Changing an antibody Fv against a bacterial Arm DNA-binding domain-containing protein

The target is an Arm DNA-binding domain-containing protein from bacteria, possibly a single domain of it: MPLADLAIRRAKPADKPQKLSDAGGLYLYVTVAGAKSWRWKYRFGGKEKVLALGLYPDVSLASARDARDDARRLLAQRGGPRASTRRPQRRPP

The starting Fv, numbered sequentially along each chain: VH: QVQLVQSGAEVKKPGASVKVSCKAFGYTSRLDQMHWVRQAPGQGLEWVGWIIRWNGYTNYAQKFQGRVTMTRDTSISTAYMELSRLRSDDTAVYYCAREDFPESALDIWGQGTMVTVSS VL: DIQMTQSPSSVSASVGDRVTIACRASESISDDLNWYQQRPGKAPQLLIYAASRLQSGVPSRFSGSGSGTDFTLTINSLQPEDFATYYCQQYDDDGYTFGGGTKLEIK

A model of the two together, with the target as the first chain:
Amino acid sequence: MPLADLAIRRAKPADKPQKLSDAGGLYLYVTVAGAKSWRWKYRFGGKEKVLALGLYPDVSLASARDARDDARRLLAQRGGPRASTRRPQRRPP
Amino acid sequence: QVQLVQSGAEVKKPGASVKVSCKAFGYTSRLDQMHWVRQAPGQGLEWVGWIIRWNGYTNYAQKFQGRVTMTRDTSISTAYMELSRLRSDDTAVYYCAREDFPESALDIWGQGTMVTVSS
Amino acid sequence: DIQMTQSPSSVSASVGDRVTIACRASESISDDLNWYQQRPGKAPQLLIYAASRLQSGVPSRFSGSGSGTDFTLTINSLQPEDFATYYCQQYDDDGYTFGGGTKLEIK
Repeated sequence: MPLADLAIRRAKPADKPQKLSDAGGLYLYVTVAGAKSWRWKYRFGGKEKVLALGLYPDVSLASARDARDDARRLLAQRGGPRASTRRPQRRPP
Repeated sequence: QVQLVQSGAEVKKPGASVKVSCKAFGYTSRLDQMHWVRQAPGQGLEWVGWIIRWNGYTNYAQKFQGRVTMTRDTSISTAYMELSRLRSDDTAVYYCAREDFPESALDIWGQGTMVTVSS
Repeated sequence: DIQMTQSPSSVSASVGDRVTIACRASESISDDLNWYQQRPGKAPQLLIYAASRLQSGVPSRFSGSGSGTDFTLTINSLQPEDFATYYCQQYDDDGYTFGGGTKLEIK
């Protein structure tokens, strides 16, 4: 089930780290110390990888979802080994 | 093609701070990480930390916790590394380097900034 | 932190030689390993990523192999421009660690 803001705010640290799943590989990682880190699980090069997206609340649920969707689009464009010759299509930094 | 251009050499006294800039030219993804890596004269490469471009989230090597601050200004495509309470063993060339998503590799490097800490 | 040990620390070789450089991780890092070349007075440049994948524009005489804890960079038919220092680097989770480097001197 997708996360809601209330569930995120109420999440408390426990004896072990916790993963609070949203959708599409996005989850909130709650450390034993209580830090709430957005992470995105994906596959690349035949193995599972994790992209850190920043800390709640500085990164909101909406912003984390947007970053996940952006990462999905970028991953789909790459499709494999490094493609440094690809022309950029997104807004400049 | 992406190019990283760093600020010029700095000479500092022990106890001072230094702030090195790294400007990106060309396209970078908002998900790219900017890394900082230093190299003392005659020595190897040492990772200092990284910053995520779009949200400013940082991760510092334990050795530098409490002395380093990494920031960025996305409006001018520039990343910064500030190192405080400088000592003589902080004398090094400081490089910025980009990690391009989804590969976890430093594929573009700046030219380096020499920071000399001496009395 | 994961420690990366490179060997040898330096090597001398002739043009045309085959050279191998080793890198050992203190614990398994799968294939999360990159290789960089640094020519004198220059910034490092990426050669190999994911242990064995050749970066665009890097000559095919360079190759990488290994997984887990033991990794090798191989240069076949050494060229004069290959005079440089070579670094391995792990990128597992939030920790990034370089090896001590291997200086390649051309005879």

All structures and binding outcomes here are computed predictions, untested by experiment.

Trial 1. What does heavy I52L, in CDR-H2, do to binding?

Prediction: It is predicted to boost binding. Heavy I52 only grazes target A52, whereas leucine rests against the next strand residue, target L53. The two side chains are equally large and nonpolar, so moving the branch point probably improves the fit. The change is kept.

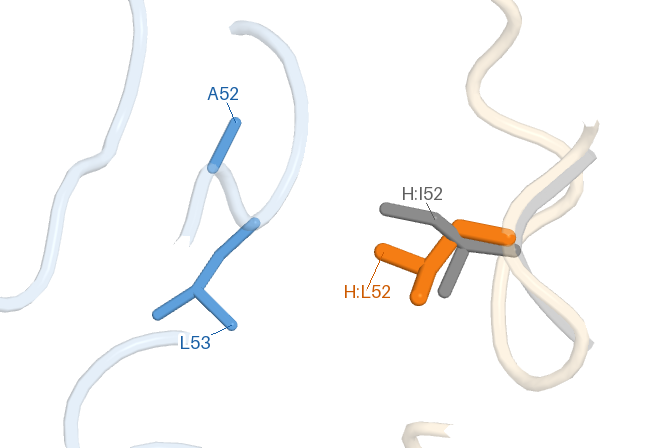
Heavy I52L beside target A52 and L53, with the old side chain gray, the new one orange and target residues blue. Only one of the repeated predictions is pictured each time, with dashes for its possible hydrogen bonds; the discussion ignores those that don't recur across predictions.

Trial 2. How does heavy R30Y+L31G, in CDR-H1, compare with the best design so far?

Prediction: The pair is predicted to diminish binding sharply and is dropped. Heavy R30 forms salt bridges with target D66 and D70, and heavy L31 lies against target L51, A71 and L74. The variant cannot be placed reliably. Losing the positive charge, the nonpolar side chain or both could be responsible.

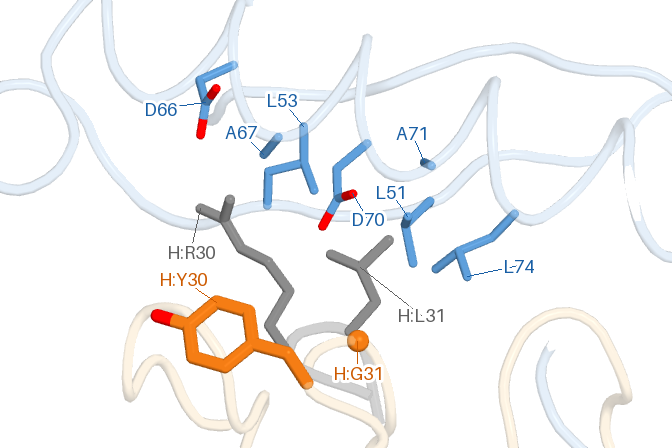
Heavy R30Y+L31G laid onto the earlier pose, near target L51, D66, D70, A71 and L74.

Trial 3. What follows from heavy T28E + light D31Y, in CDR-H1 and CDR-L1?

Prediction: Binding is predicted to stay about level, and neither change is kept. Heavy position 28 has no lasting target contact with either side chain. Light D31 has a salt bridge to target K47, while tyrosine finds no stable partner, and the pose shifts. That bridge appears dispensable.

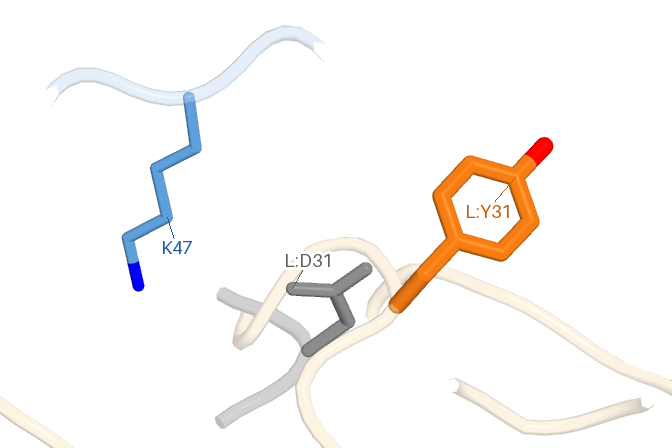
Light D31Y with target K47.

Trial 4. What happens with heavy R30H+F101P?

Prediction: These changes are predicted to diminish binding greatly and are discarded. Heavy F101, in CDR-H3, nestles among target W40, Y42, L51, A71 and L74, with a backbone hydrogen bond to target R78. No dependable pose emerges for the variant. Proline probably covers less of this hydrophobic patch and constrains the loop, while a mostly neutral histidine is unlikely to preserve the salt bridges of heavy R30.

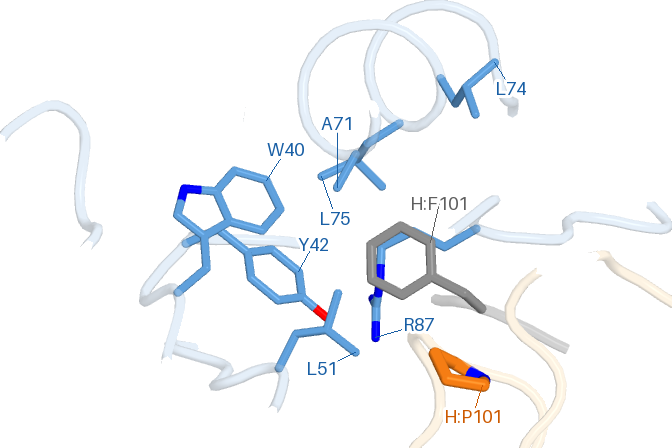
Heavy F101P with target W40, Y42, L51, A71, L74 and L75.

Trial 5. How does heavy W54N+P102I fare?

Prediction: It is predicted to diminish binding severely and is not kept. Heavy W54, in CDR-H2, covers target V59, S63 and A67. Heavy P102, in CDR-H3, meets target F44, L75 and R78, and its backbone hydrogen-bonds to target K49. The variant's placement is uncertain. Replacing a broad ring with a small polar group may be costly, but this trial cannot separate the changes.

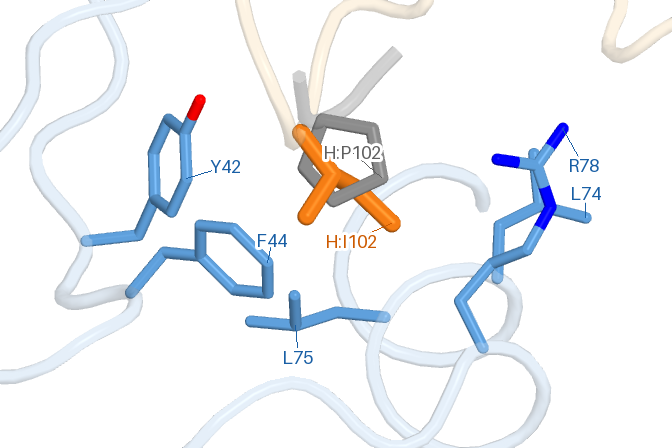
Heavy P102I with target Y42, F44, L74, L75 and R78.

Trial 6. What is the effect of heavy R30N+W54N?

Prediction: The combination is predicted to diminish binding steeply, so the best design so far stands. There is no trustworthy pose to inspect. Asparagine has neither the charge that heavy R30 offers target D66 and D70 nor the surface that heavy W54 spreads over target V59, S63 and A67, and either loss may matter.

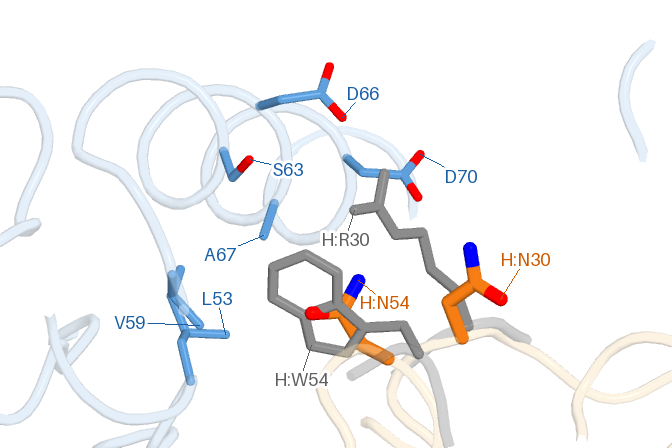
Heavy R30N+W54N laid onto the earlier pose, near target V59, S63, D66, A67 and D70.

Trial 7. What does heavy P102I+S104Q, in CDR-H3, do?

Prediction: It is predicted to boost binding, and both changes carry forward. Heavy I102 retains proline's contacts with target F44, L75 and R78, while its backbone hydrogen bond moves from target K49 to Y42. Heavy S104 bonds to target K49, whereas the longer glutamine reaches the backbone of target V50. Nearby, heavy F101 trades packing against target Y42 for a backbone hydrogen bond to it, and light D31 and D32 switch their salt bridges from target K47 to K49.

Removing proline frees a backbone NH and may let the loop settle along the target's strands, though neither change can be credited alone. Since isoleucine is tolerated here, heavy W54N becomes the likelier cause of the loss in trial 5.

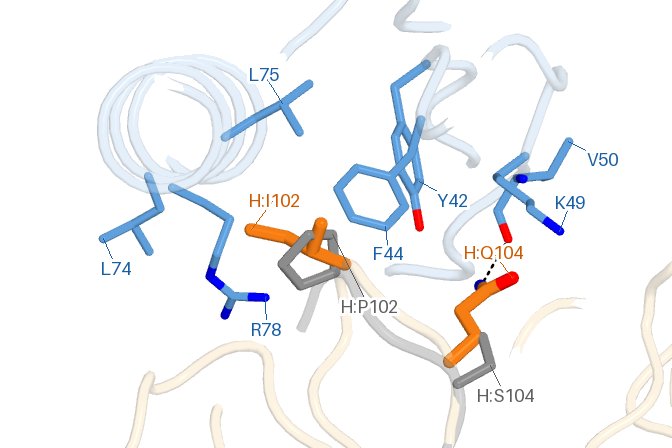
Heavy P102I+S104Q with target Y42, F44, K49, V50, L75 and R78.

Trial 8. How does the design respond to heavy R30L+D100R?

Prediction: The pair is predicted to diminish binding and is set aside. Leucine at heavy 30 loses the salt bridges to target D66 and D70 and makes no lasting contact. Heavy D100 pairs with target R78, while arginine lies against that residue and brings like charges together. The bridges from heavy E103 to target R78 and light D31 to target K49 also disappear. Extra packing by heavy L31 and F101 apparently cannot offset the poorer charge match.

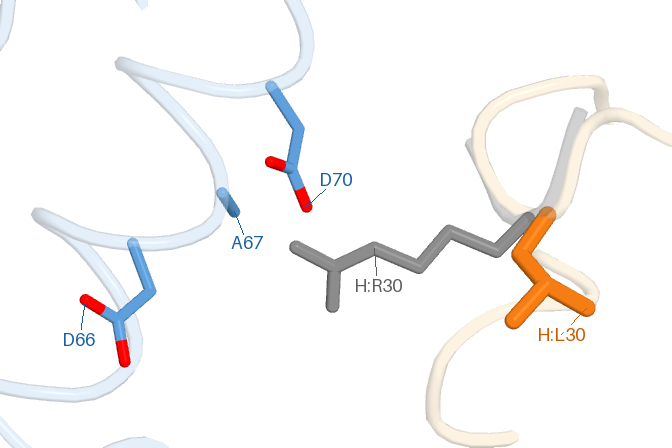
Heavy R30L with target D66, A67 and D70.

Trial 9. What comes of heavy E103M, in CDR-H3?

Prediction: Predicted binding is essentially unchanged, and glutamate stays. Heavy E103 forms a salt bridge with target R78, while methionine only brushes target F44 and R78. The bridge may add little because heavy D100 already pairs with the same arginine.

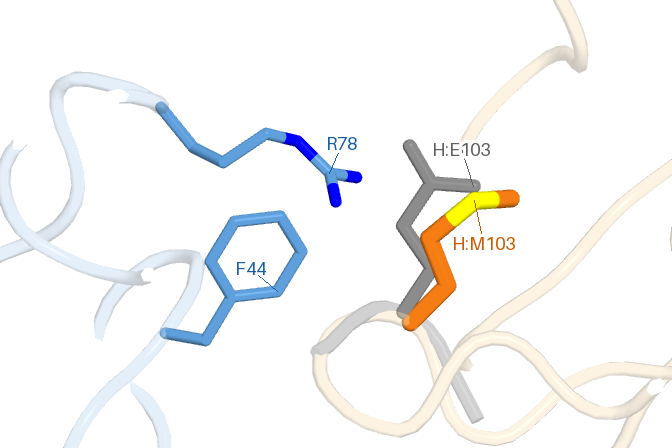
Heavy E103M with target F44 and R78.

Trial 10. What does heavy W54T+Q104I do?

Prediction: It is predicted to diminish binding drastically and is dropped. Heavy W54 lies over target V59, S63 and A67, and heavy Q104 bonds to the backbone of target V50. The variant has no reliable pose, but threonine is probably too small to replace the ring, and the isoleucine side chain cannot form a hydrogen bond.

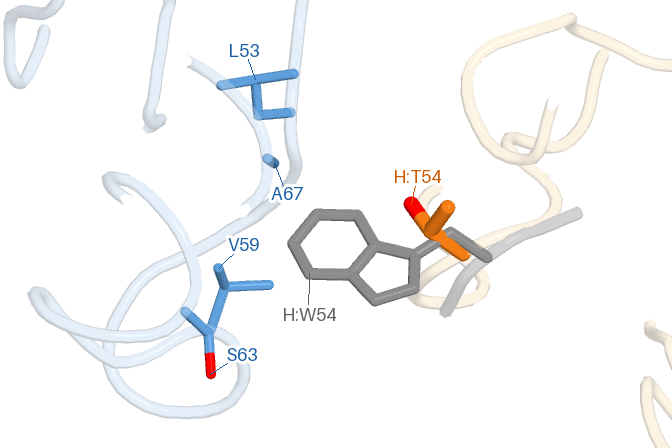
Heavy W54T with target L53, V59, S63 and A67.

Trial 11. How does heavy W50R+F101L compare with the best design so far?

Prediction: Binding is predicted to hold roughly steady, and the pair is not adopted. Heavy W50, in CDR-H2, only skims target A52, and arginine finds no regular partner. Leucine at heavy 101 loses the backbone bond to target Y42 but still meets target L51, A71 and L74, suggesting that this patch needs nonpolar bulk more than an aromatic ring. Elsewhere, gains and losses may cancel: heavy Q104 bonds to target Y42 and heavy I102 reaches target W40, while heavy R30 loses its bridge to target D66.

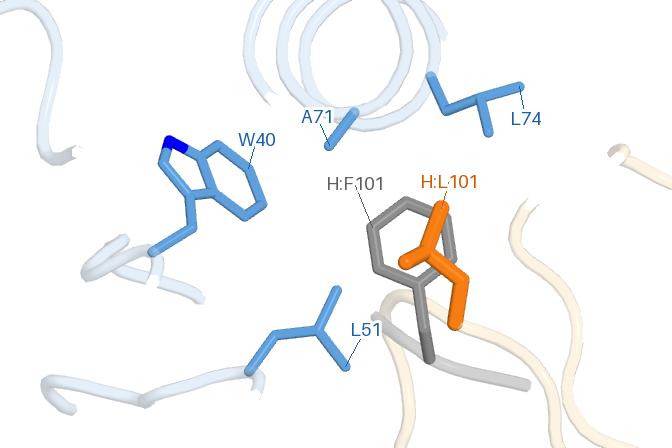
Heavy F101L with target W40, L51, A71 and L74.

Trial 12. What happens with heavy W54L alone?

Prediction: This change is predicted to diminish binding, so tryptophan stays. Where the ring spans target V59, S63 and A67, leucine scarcely reaches A67. The pose shifts, and heavy R30 loses its bridge to target D66 and its packing against target D70. Hydrophobicity alone seems insufficient here, and the ring's breadth may help hold the Fv in place.

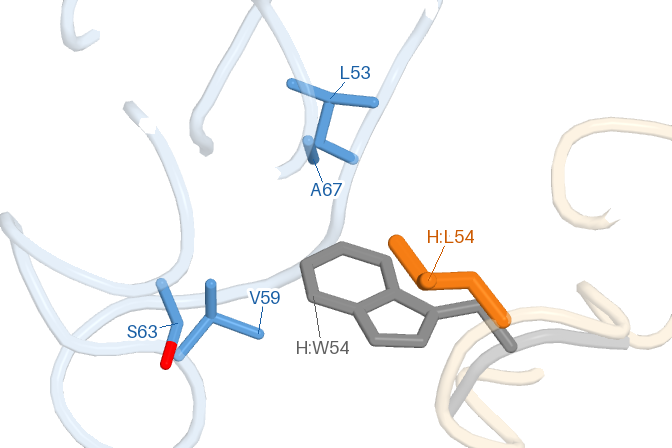
Heavy W54L with target L53, V59, S63 and A67.

Trial 13. What is the effect of heavy W54N+N55S?

Prediction: Together they are predicted to diminish binding sharply, and neither is kept. Heavy N54 retains only a faint contact with target A67. Heavy N55 hydrogen-bonds to the backbone of target L53, whereas serine merely grazes target L53 and V59. Heavy I102 and Q104 also lose their bonds to target Y42 and V50, suggesting that the disturbance spreads from CDR-H2 to CDR-H3.

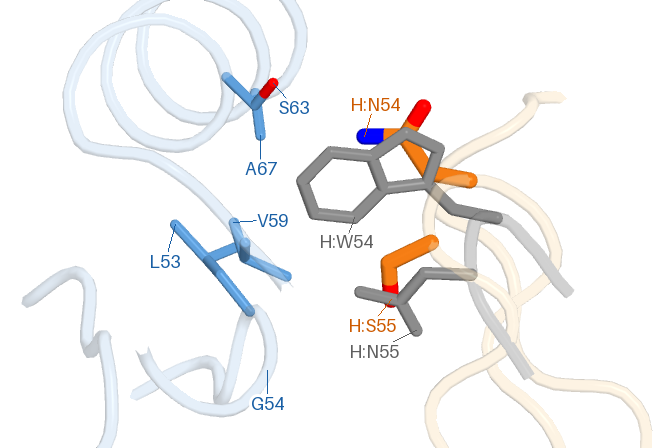
Heavy W54N+N55S with target L53, G54, V59, S63 and A67.

Trial 14. How does heavy W54L+N55S fare?

Prediction: It is predicted to diminish binding and is discarded. Heavy L54 leans on target L53 instead of covering target V59, S63 and A67, while heavy S55 preserves the bond to the target L53 backbone. The bonds from heavy I102 and Q104 to target Y42 and V50 are again lost. The decline is milder than in trial 13, which differs only at heavy 54, so leucine seems a less damaging substitute than polar asparagine.

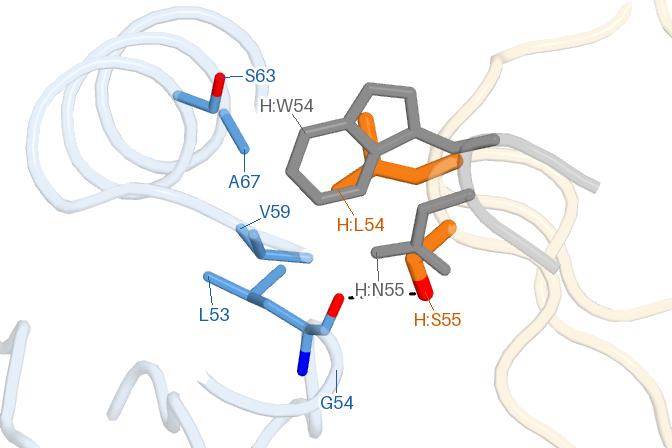
Heavy W54L+N55S with target L53, G54, V59, S63 and A67.

Trial 15. What follows from heavy R30K+L31F?

Prediction: The pair is predicted to boost binding and joins the best design so far. Lysine at heavy 30 keeps the salt bridge to target D70 but gives up the one to target D66. Heavy L31 by now rests only on target A71, while phenylalanine reaches target L51 and L53 on the strand and A67, D70, A71 and L74 on the helix. Filling the groove between them plausibly outweighs the losses, which include heavy W54's contact with target S63 and heavy I102's bond to target Y42. Neither change is tested alone, however.

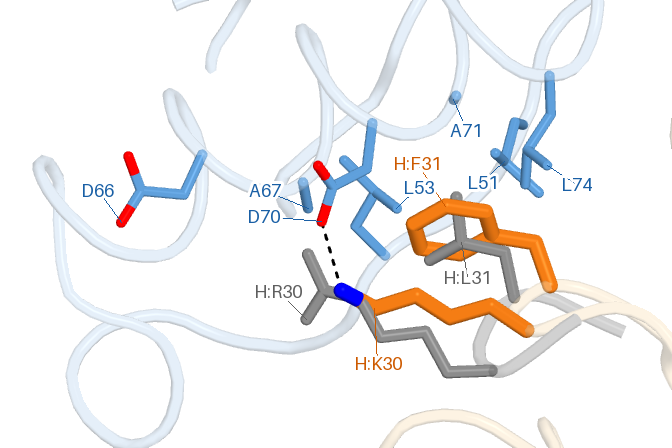
Heavy R30K+L31F with target L51, L53, D66, A67, D70, A71 and L74.

Trial 16. What does heavy N55D+Y57W, in CDR-H2, do?

Prediction: It is predicted to diminish binding greatly and is dropped. Aspartate at heavy 55 bonds to the backbone of target L55 instead of L53 and touches target V59. Tryptophan at heavy 57 keeps tyrosine's contacts with target G54 and L55 and adds target S37 and A52. These local contacts do not explain so large a loss. A charge beside nonpolar residues may contribute, as may heavy F101's lost packing against target Y42 and A71.

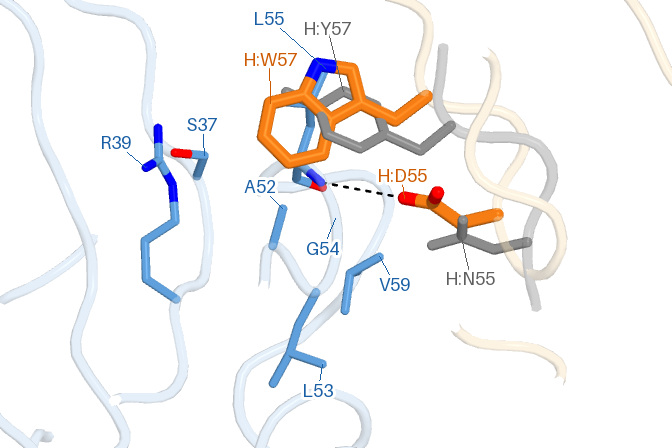
Heavy N55D+Y57W with target S37, A52, L53, G54, L55 and V59.

Trial 17. What comes of heavy I102V + light D31S?

Prediction: Binding is predicted to remain much the same, and the changes are not kept. Valine at heavy 102 meets target F44, L75 and R78 just as isoleucine does. Serine at light 31 replaces the salt bridge and packing against target K47 with a hydrogen bond. Both sites seem to tolerate a somewhat smaller side chain.

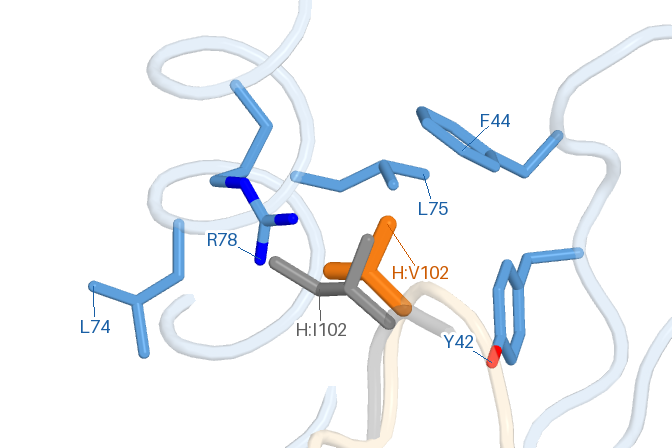
Heavy I102V with target Y42, F44, L74, L75 and R78.

The best design overall comes from trial 15 and carries heavy R30K+L31F+I52L+P102I+S104Q. Its interface is modelled with confidence, and it is predicted to bind far better than the starting Fv.

Its sequence is: VH: QVQLVQSGAEVKKPGASVKVSCKAFGYTSKFDQMHWVRQAPGQGLEWVGWILRWNGYTNYAQKFQGRVTMTRDTSISTAYMELSRLRSDDTAVYYCAREDFIEQALDIWGQGTMVTVSS VL: DIQMTQSPSSVSASVGDRVTIACRASESISDDLNWYQQRPGKAPQLLIYAASRLQSGVPSRFSGSGSGTDFTLTINSLQPEDFATYYCQQYDDDGYTFGGGTKLEIK

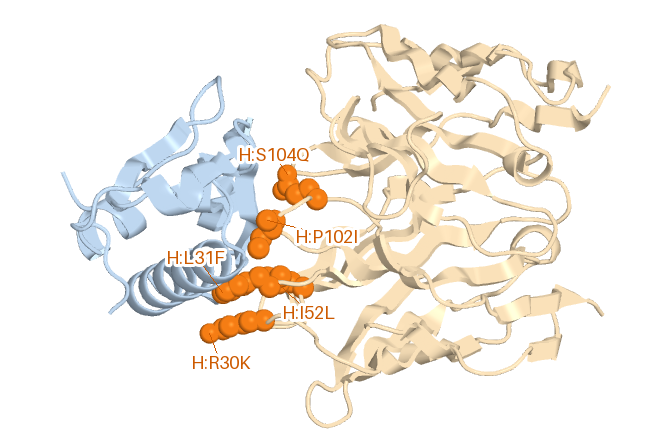
The whole final complex, with the target pale blue, the binder pale orange and side chains that differ from the start as orange spheres.

Against this target, the predictions favor nonpolar bulk where the target's strands meet its helix. That means phenylalanine at heavy 31 in the groove, leucine at heavy 52 against target L53, and tryptophan at heavy 54 over target L53, V59 and A67. In CDR-H3, phenylalanine or leucine suits heavy 101, facing target L51, A71 and L74, and isoleucine or valine suits heavy 102, facing target F44 and L75.

Around this core, they favor a positive residue at heavy 30 for target D70 and a negative one at heavy 100 for target R78. Neutral amides at heavy 55 and 104 supply hydrogen bonds to the target backbone. The salt bridges of heavy 103 and light 31 appear optional.

The clearest thing to avoid is shrinking heavy W54, since every variant that does so has weaker predicted binding. On the less direct evidence of paired changes, the predictions also disfavor removing the charge at heavy 30, reversing it at heavy 100, placing glycine at heavy 31 or proline at heavy 101, and combining aspartate at heavy 55 with tryptophan at heavy 57.